A lone lysine stands on a loop beside a largely hydrophobic patch of two helices and the turn between them. This is the binding site on our target, a tetratricopeptide repeat-containing protein from Archangiaceae. All structures and binding effects here are predictions from modelled interfaces, not measurements.

The target sequence is: MRGRQRRTLDDLLREADLRENDGIFLRATALWKWALWLEPKRTELHERLASTYERMDLRIEAREHLRKAASHYTILGDVDRLVRTMERLQVLSPGK

The starting binder is an antibody Fv: VH: QVQLKQSDAELVKPGASVKISCKASGYDIARQLIHWVKQKPEQGLDWIGYIIPVLDLIKYNEKFKDKVTLTADKSSSTASMHLNSLTSEDSAVYFCKRDKINGAYWGQGTTLTVSS VL: DILMTQSHKFMSTSVGDRVSITCKASQDVSSYLAWYQQKPGRSPKVLIYSASNRATGVPDRFTGSGSGTDFTLTISNVQSEDLTDYFCQQGAGGILTFGVGTKLELK

This is the structural model for those sequences.
């Protein structure tokens, strides 16, 4: 699998957008995850995954990716993005 | 023009407590991540912990958890570190620091001397 | 805890030389590494953040390289004001640990 990397990161991101827009959410999440495996520092992809999982009504999965984004923003000292990420986590909390 | 100004040097007796403050100018400390660091001349730098005031989020290095309490006062834009039960091992220079995406900003340091 | 090792406590050089200071992490810290300069009695000054990005106002004779566990600060065309202490800092996981420092001295 690792030796079959013929697609650019941009190709993966573009296809993921297309699949998500077509409502093919499982494929979109797989493509976002592939992009993250290639470039683990792309924190915005965790936010994209969370959004797609939320559209699938998969709140546990959405929250897990928002926690990963929050961890990365903490490392960077990016408090503005951290605050917005924590607000989204609160909206997705159990009992809402 | 971002500055972190720390309180003056302290000379204290063993067993006492002390508060070291770090005042931000040019920005709102509530929306910052403020680290605290201890420096002894021949022992290098030890990370104490951080505070993010807007989130009421504090993380301590386990080494300092029982020694240090971090607080922030948003109205005065001041972060503070409280050290208790002082011993000579607490004698050091203490820094606050703020990280941002393209750099880091350190206070000028506060020298604490614990002597009988 | 992630141990940061600087292999030389002291390094000797001459003005105009090129010198490289190394820092090795005990675990992969990705690119979450900074380099600091500290003069006696002063607070640290950031030179390099995120392993290779020069901080604002830092002369271009300072360069950072590496990722993962092995990192290098290179000073080209060493100036007399560069003869001071340098240390690395890792920030992976939101926890900071520091190298013990390398003092750059005149040969």

Numbering runs sequentially along each chain; binder residues carry VH or VL, and unlabelled residues are the target's. Initially, VH Arg31 forms a salt bridge with Asp80, VH Leu33 and VH Tyr50 lie against Thr74, VH Ile52 meets Val79, and VH Leu55 covers Leu82 and Val83. VL Ser31 hydrogen-bonds to Lys41, while VL Tyr32 rests on His72 and Ile75 and hydrogen-bonds to the histidine. Each variant is made from the template, the best design so far.

The first variant combines VL Ser30 to Asp with VL Gly91 to Phe, and there is reason to expect stronger binding. The serine only grazes Lys41, whereas the aspartate forms a salt bridge with it. The phenyl ring covers Ile75, which glycine hardly reaches. Either could account for the gain, and both enter the template.

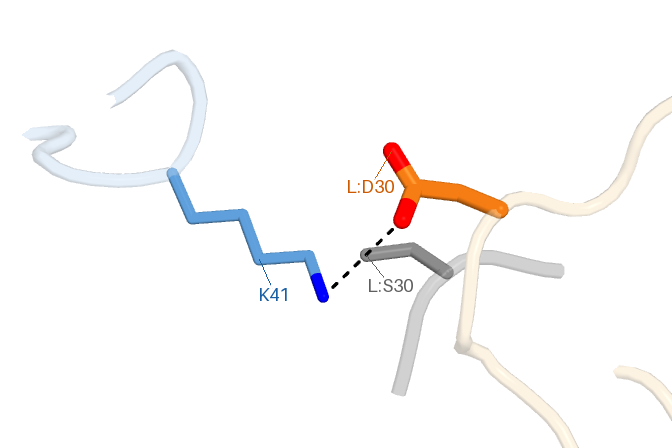
VL Ser30 to Asp beside Lys41, with the old side chain gray, the new one orange and the target blue. The close-ups each come from a single predicted structure, whose polar contacts are dashed; the text counts only contacts that most of the models share.

For VH Leu33 to Met, VH Ile101 to Pro and VL Ser31 to Asp, the prediction is an improvement. VL Asp31 turns a hydrogen bond to Lys41 into a second salt bridge. Proline, which has no amide hydrogen, gives up the isoleucine's backbone hydrogen bond with Leu76 and settles against Gly77 and Asp78. Methionine touches Thr74 more lightly than leucine does. All three are carried forward.

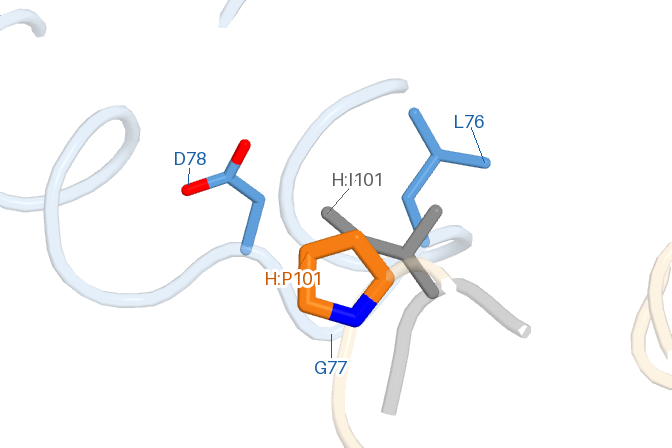
VH Ile101 to Pro, with Leu76, Gly77 and Asp78.

The variant with VH Asp99 to Tyr, VH Lys100 to Phe and VL Asp30 to Glu shows a predicted loss of affinity. Tyrosine gains packing against Leu76 and Gly77, and glutamate keeps the Lys41 bridge, but phenylalanine finds no lasting partner and VH Pro101 leaves Asp78. Two new rings may shift how CDR-H3 sits on the turn.

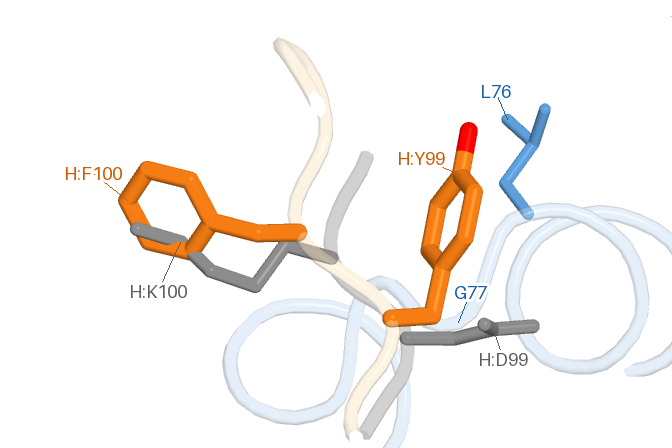
VH Asp99 to Tyr and VH Lys100 to Phe, with Leu76 and Gly77.

VH Leu57 to Met with VH Asp99 to Gln is expected to improve binding. Methionine just reaches Thr74 and Leu82, where leucine has no stable contact. Glutamine brushes Leu76 as well as Gly77, and VH Met33 now packs against Gly77. Removing a negative charge near this turn may help, though the contact changes are small. This becomes the template.

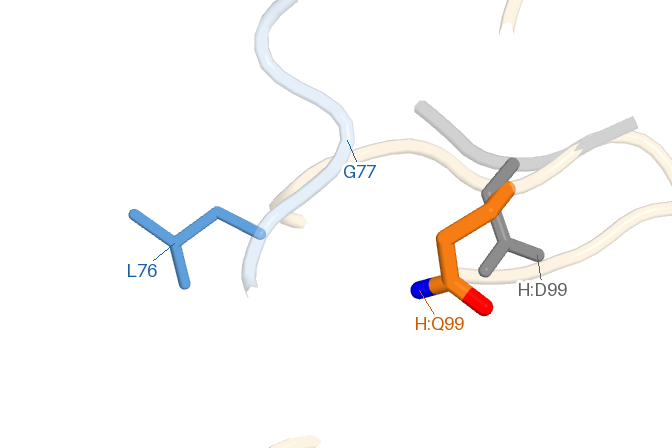
VH Asp99 to Gln, with Leu76 and Gly77.

With VH Ile52 to Lys and VH Pro101 to Arg, predicted binding moves sharply downward. In the template, the isoleucine lies on Val79 and the proline spans Leu76 to Asp78. The variant cannot be placed reliably, so its contacts are unknown; plausibly, long cationic side chains are poor substitutes for compact nonpolar ones here.

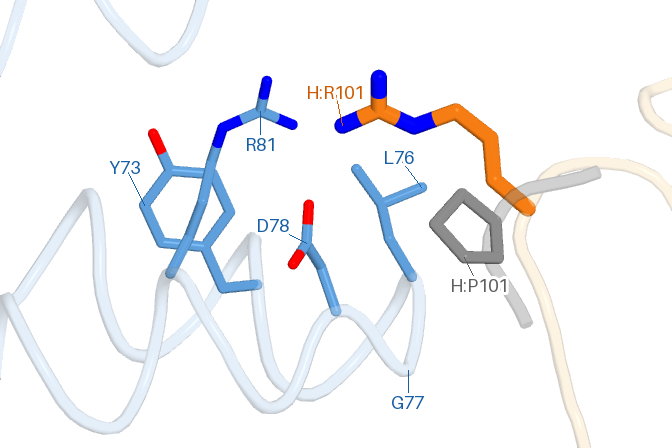
VH Pro101 to Arg, with Tyr73, Leu76, Gly77, Asp78 and Arg81.

VH Lys100 to Val, VL Phe91 to Asn and VL Ala92 to Tyr together give no reason to expect stronger or weaker binding. Asparagine trades the ring's packing on Ile75 for a hydrogen bond to its backbone, possibly an even exchange. Valine skims the turn as lysine does, and VL position 92 remains unengaged. The template stands.

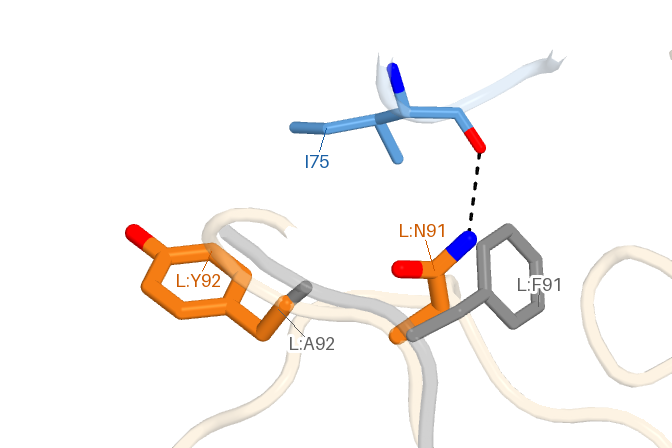
VL Phe91 to Asn and VL Ala92 to Tyr, with Ile75.

For VH Asn102 to Lys with VL Gly94 to Thr, the prediction is a neutral change. Neither new side chain holds on to the target. The glycine's faint contact with Ile75 disappears, as does the packing of VH Met33 on Gly77, without evident net cost. Neither replacement is kept.

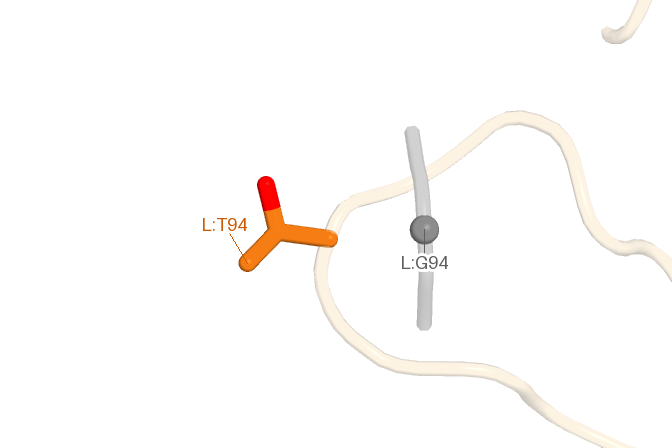
VL Gly94 to Thr, with the old binder overlaid on the new pose and no target residue near enough to draw.

VH Leu55 to Gly with VH Pro101 to Leu brings a large predicted loss of affinity. Glycine abandons the hydrophobic surface of Leu82, Val83 and Met86, and the new leucine retains only Leu76 of the proline's partners. VH Met33 also leaves Gly77 and VL Tyr32 loses His72, suggesting a disturbance across both chains.

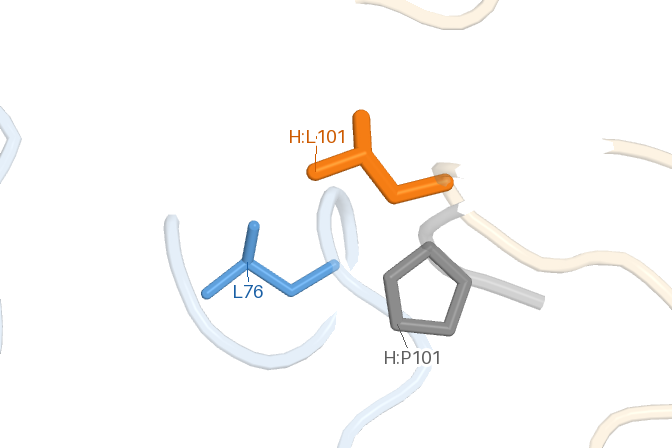
VH Pro101 to Leu beside Leu76, with the old binder overlaid on the new pose.

Reverting VH Met33 to Leu and VH Gln99 to Asp is expected to weaken binding. Leucine keeps Thr74 but not Gly77, aspartate loses the light touch on Leu76, and VH Pro101 also comes off Gly77. A looser fit around the turn is the likely cause.

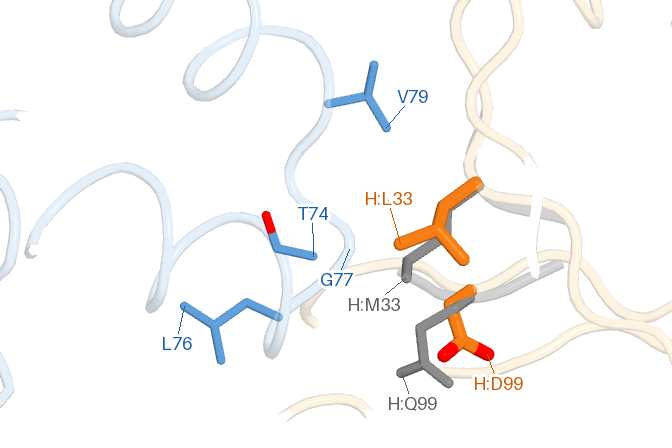
VH Met33 to Leu and VH Gln99 to Asp, with Thr74, Leu76, Gly77 and Val79.

With VH Gln99 to Tyr, VL Asp30 to Glu and VL Phe91 to Gly, the predicted direction is downward. The Lys41 bridge survives, but glycine surrenders the packing on Ile75. Tyrosine again lies on Leu76 and Gly77, perhaps at its neighbours' expense: VH Met33 loses Gly77, and VH Pro101 loses Gly77 and Asp78.

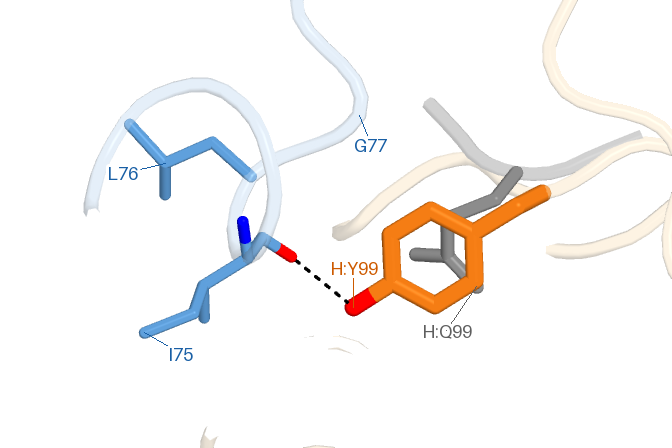
VH Gln99 to Tyr, with Ile75, Leu76 and Gly77.

VH Ala30 to Thr, VL Phe91 to Asn and VL Gly93 to Thr give reason to expect stronger binding. Asparagine again swaps packing on Ile75 for a hydrogen bond to its backbone. Since that swap also occurs in a neutral variant, the threonines may contribute, but the contacts do not show how: VH Thr30 has no stable partner, and VL Thr93 grazes Ile75 much as glycine does. All three join the template, although VH Pro101 slips off Gly77.

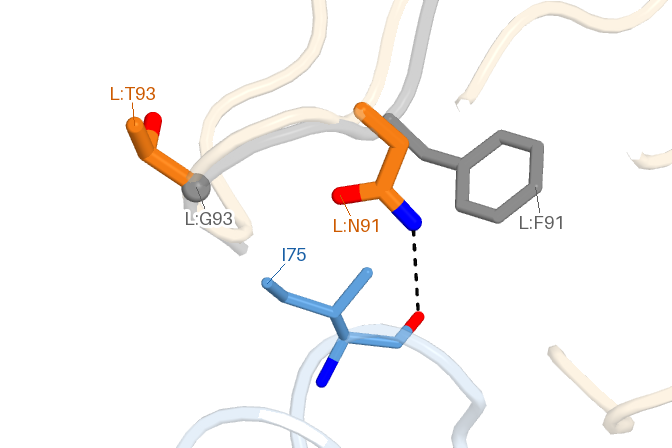
VL Phe91 to Asn and VL Gly93 to Thr, with Ile75.

VL Asp30 to Pro with VL Tyr32 to His amounts to a neutral change in predicted binding. Proline forfeits a salt bridge to Lys41, and histidine keeps Ile75 while dropping the tyrosine's contacts with Lys41 and His72. The contacts leave this tolerance unexplained, though VL Asp31 may suffice for the lysine. The template is unchanged.

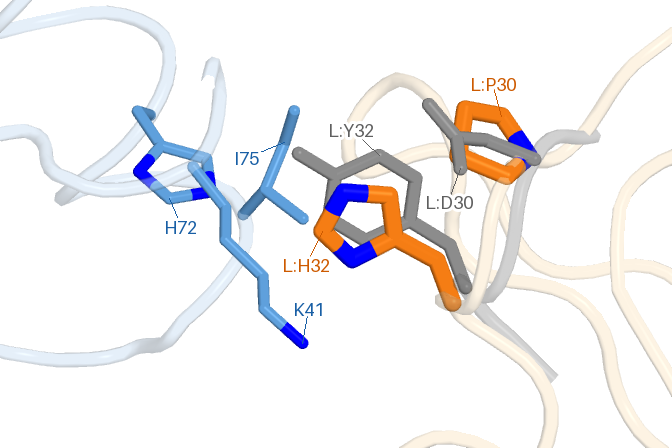
VL Tyr32 to His and VL Asp30 to Pro, with Lys41, His72 and Ile75.

The variant with VH Lys100 to Tyr and VL Asp31 to Glu matches the template in predicted affinity. The longer acid still pairs with Lys41, and tyrosine, like lysine, only skims Leu76 and Gly77. VH Pro101 loses its packing on Leu76. Neither replacement is adopted.

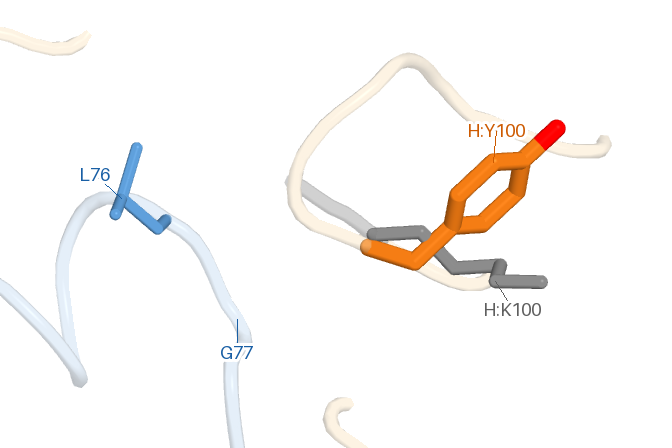
VH Lys100 to Tyr, with Leu76 and Gly77.

VH Ile52 to Thr with VH Leu55 to Arg is expected to weaken binding greatly. Arginine keeps none of the leucine's hydrophobic contacts, and threonine meets Leu82 instead of Val79. CDR-H2 appears to slide, putting VH Pro53 on Val79 and VH Val54 on Leu82 and Val83, while the bridge from VH Arg31 to Asp80 breaks.

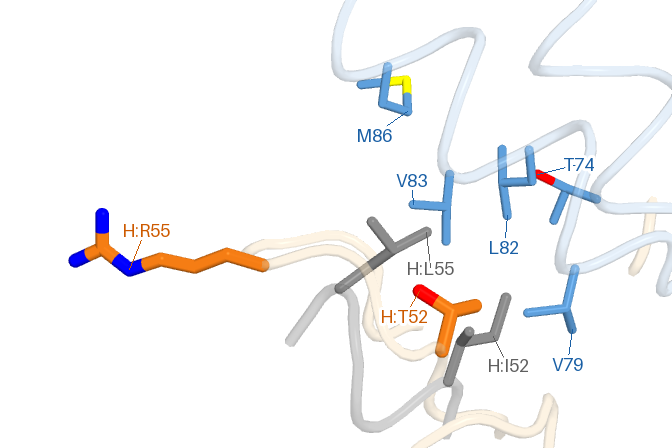
VH Leu55 to Arg and VH Ile52 to Thr, with Thr74, Val79, Leu82, Val83 and Met86.

VH Arg31 to Ala and VL Tyr32 to Lys together send predicted binding steeply downward. The Fv adopts a different pose. Alanine cannot pair with Asp80 and merely brushes Met86 and Gln90, while the new lysine takes up Asp80 in place of the tyrosine's partners, Lys41, His72 and Ile75. Relocating the positive charge may encourage this reorientation.

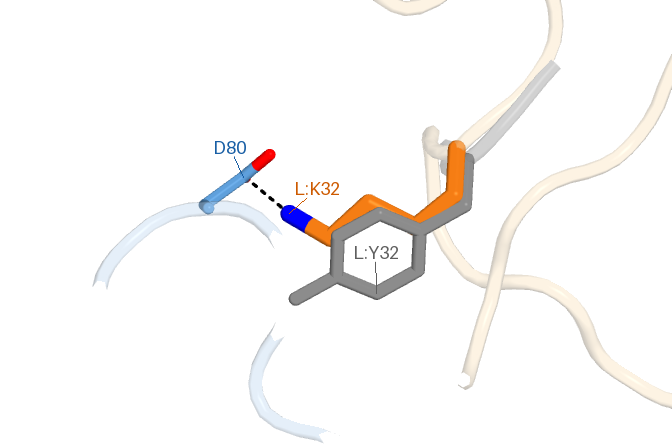
VL Tyr32 to Lys beside Asp80, with the old binder overlaid on the new pose.

With VH Leu55 to His, VL Asp30 to Ser and VL Gly94 to Gln, there is reason to expect weaker binding. The more polar histidine holds Val83 and Met86 but lets go of Leu82, and serine loses the Lys41 bridge. New packing between glutamine and Thr74 apparently does not compensate.

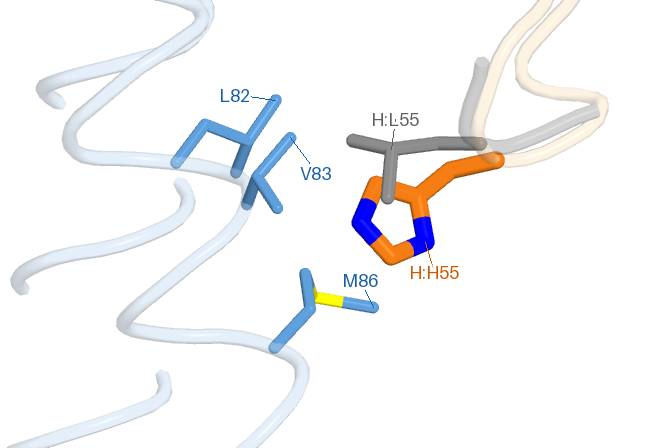
VH Leu55 to His, with Leu82, Val83 and Met86.

For VH Arg31 to Pro with VH Lys100 to Tyr, the prediction is a setback. The Asp80 salt bridge gives way to a glancing contact with Val79, VH Met57 leaves Leu82, and VH Pro101 trades Leu76 for Gly77. The tyrosine still only skims the turn and also appears in a neutral variant, so losing the arginine is the likelier cause.

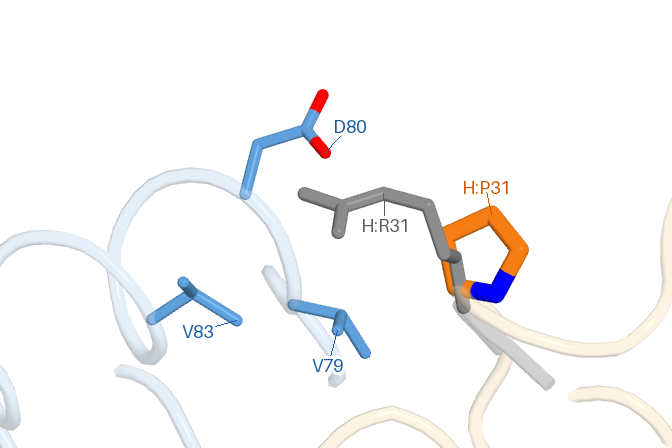
VH Arg31 to Pro, with Val79, Asp80 and Val83.

The best design therefore carries VH Thr30, VH Met33, VH Met57, VH Gln99 and VH Pro101 with VL Asp30, VL Asp31, VL Asn91 and VL Thr93. Its interface is modelled with confidence, and it is predicted to bind far better than the start.

Its sequence is: VH: QVQLKQSDAELVKPGASVKISCKASGYDITRQMIHWVKQKPEQGLDWIGYIIPVLDMIKYNEKFKDKVTLTADKSSSTASMHLNSLTSEDSAVYFCKRQKPNGAYWGQGTTLTVSS VL: DILMTQSHKFMSTSVGDRVSITCKASQDVDDYLAWYQQKPGRSPKVLIYSASNRATGVPDRFTGSGSGTDFTLTISNVQSEDLTDYFCQQNATGILTFGVGTKLELK

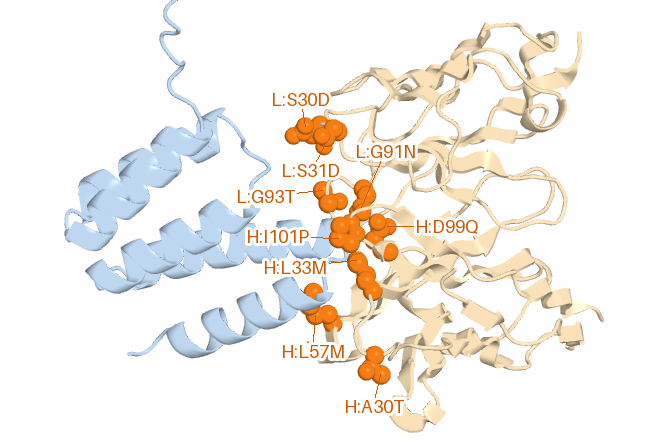
The final complex, with the target pale blue, the binder pale orange and the side chains that differ from the start as orange spheres.

Because the replacements come in groups, individual preferences remain inferences. The predictions favor a nonpolar centre: VH Ile52 on Val79, VH Leu55 across Leu82, Val83 and Met86, VH Met57 on Leu82, and VH Met33 and VH Pro101 fitted along Thr74 to Asp78. Around it they favor complementary charges, with VH Arg31 facing Asp80 and at least one acid at VL position 30 or 31 facing Lys41. Ile75 suits a ring at VL position 32 and either packing or a backbone hydrogen bond from VL position 91. VH position 100 is fairly permissive, whereas VH position 99 fares better with glutamine than with aspartate or tyrosine. The changes to avoid are polar or charged side chains at VH positions 52 and 55, glycine at VH position 55, larger residues in place of VH Pro101, and loss of the arginine that holds Asp80.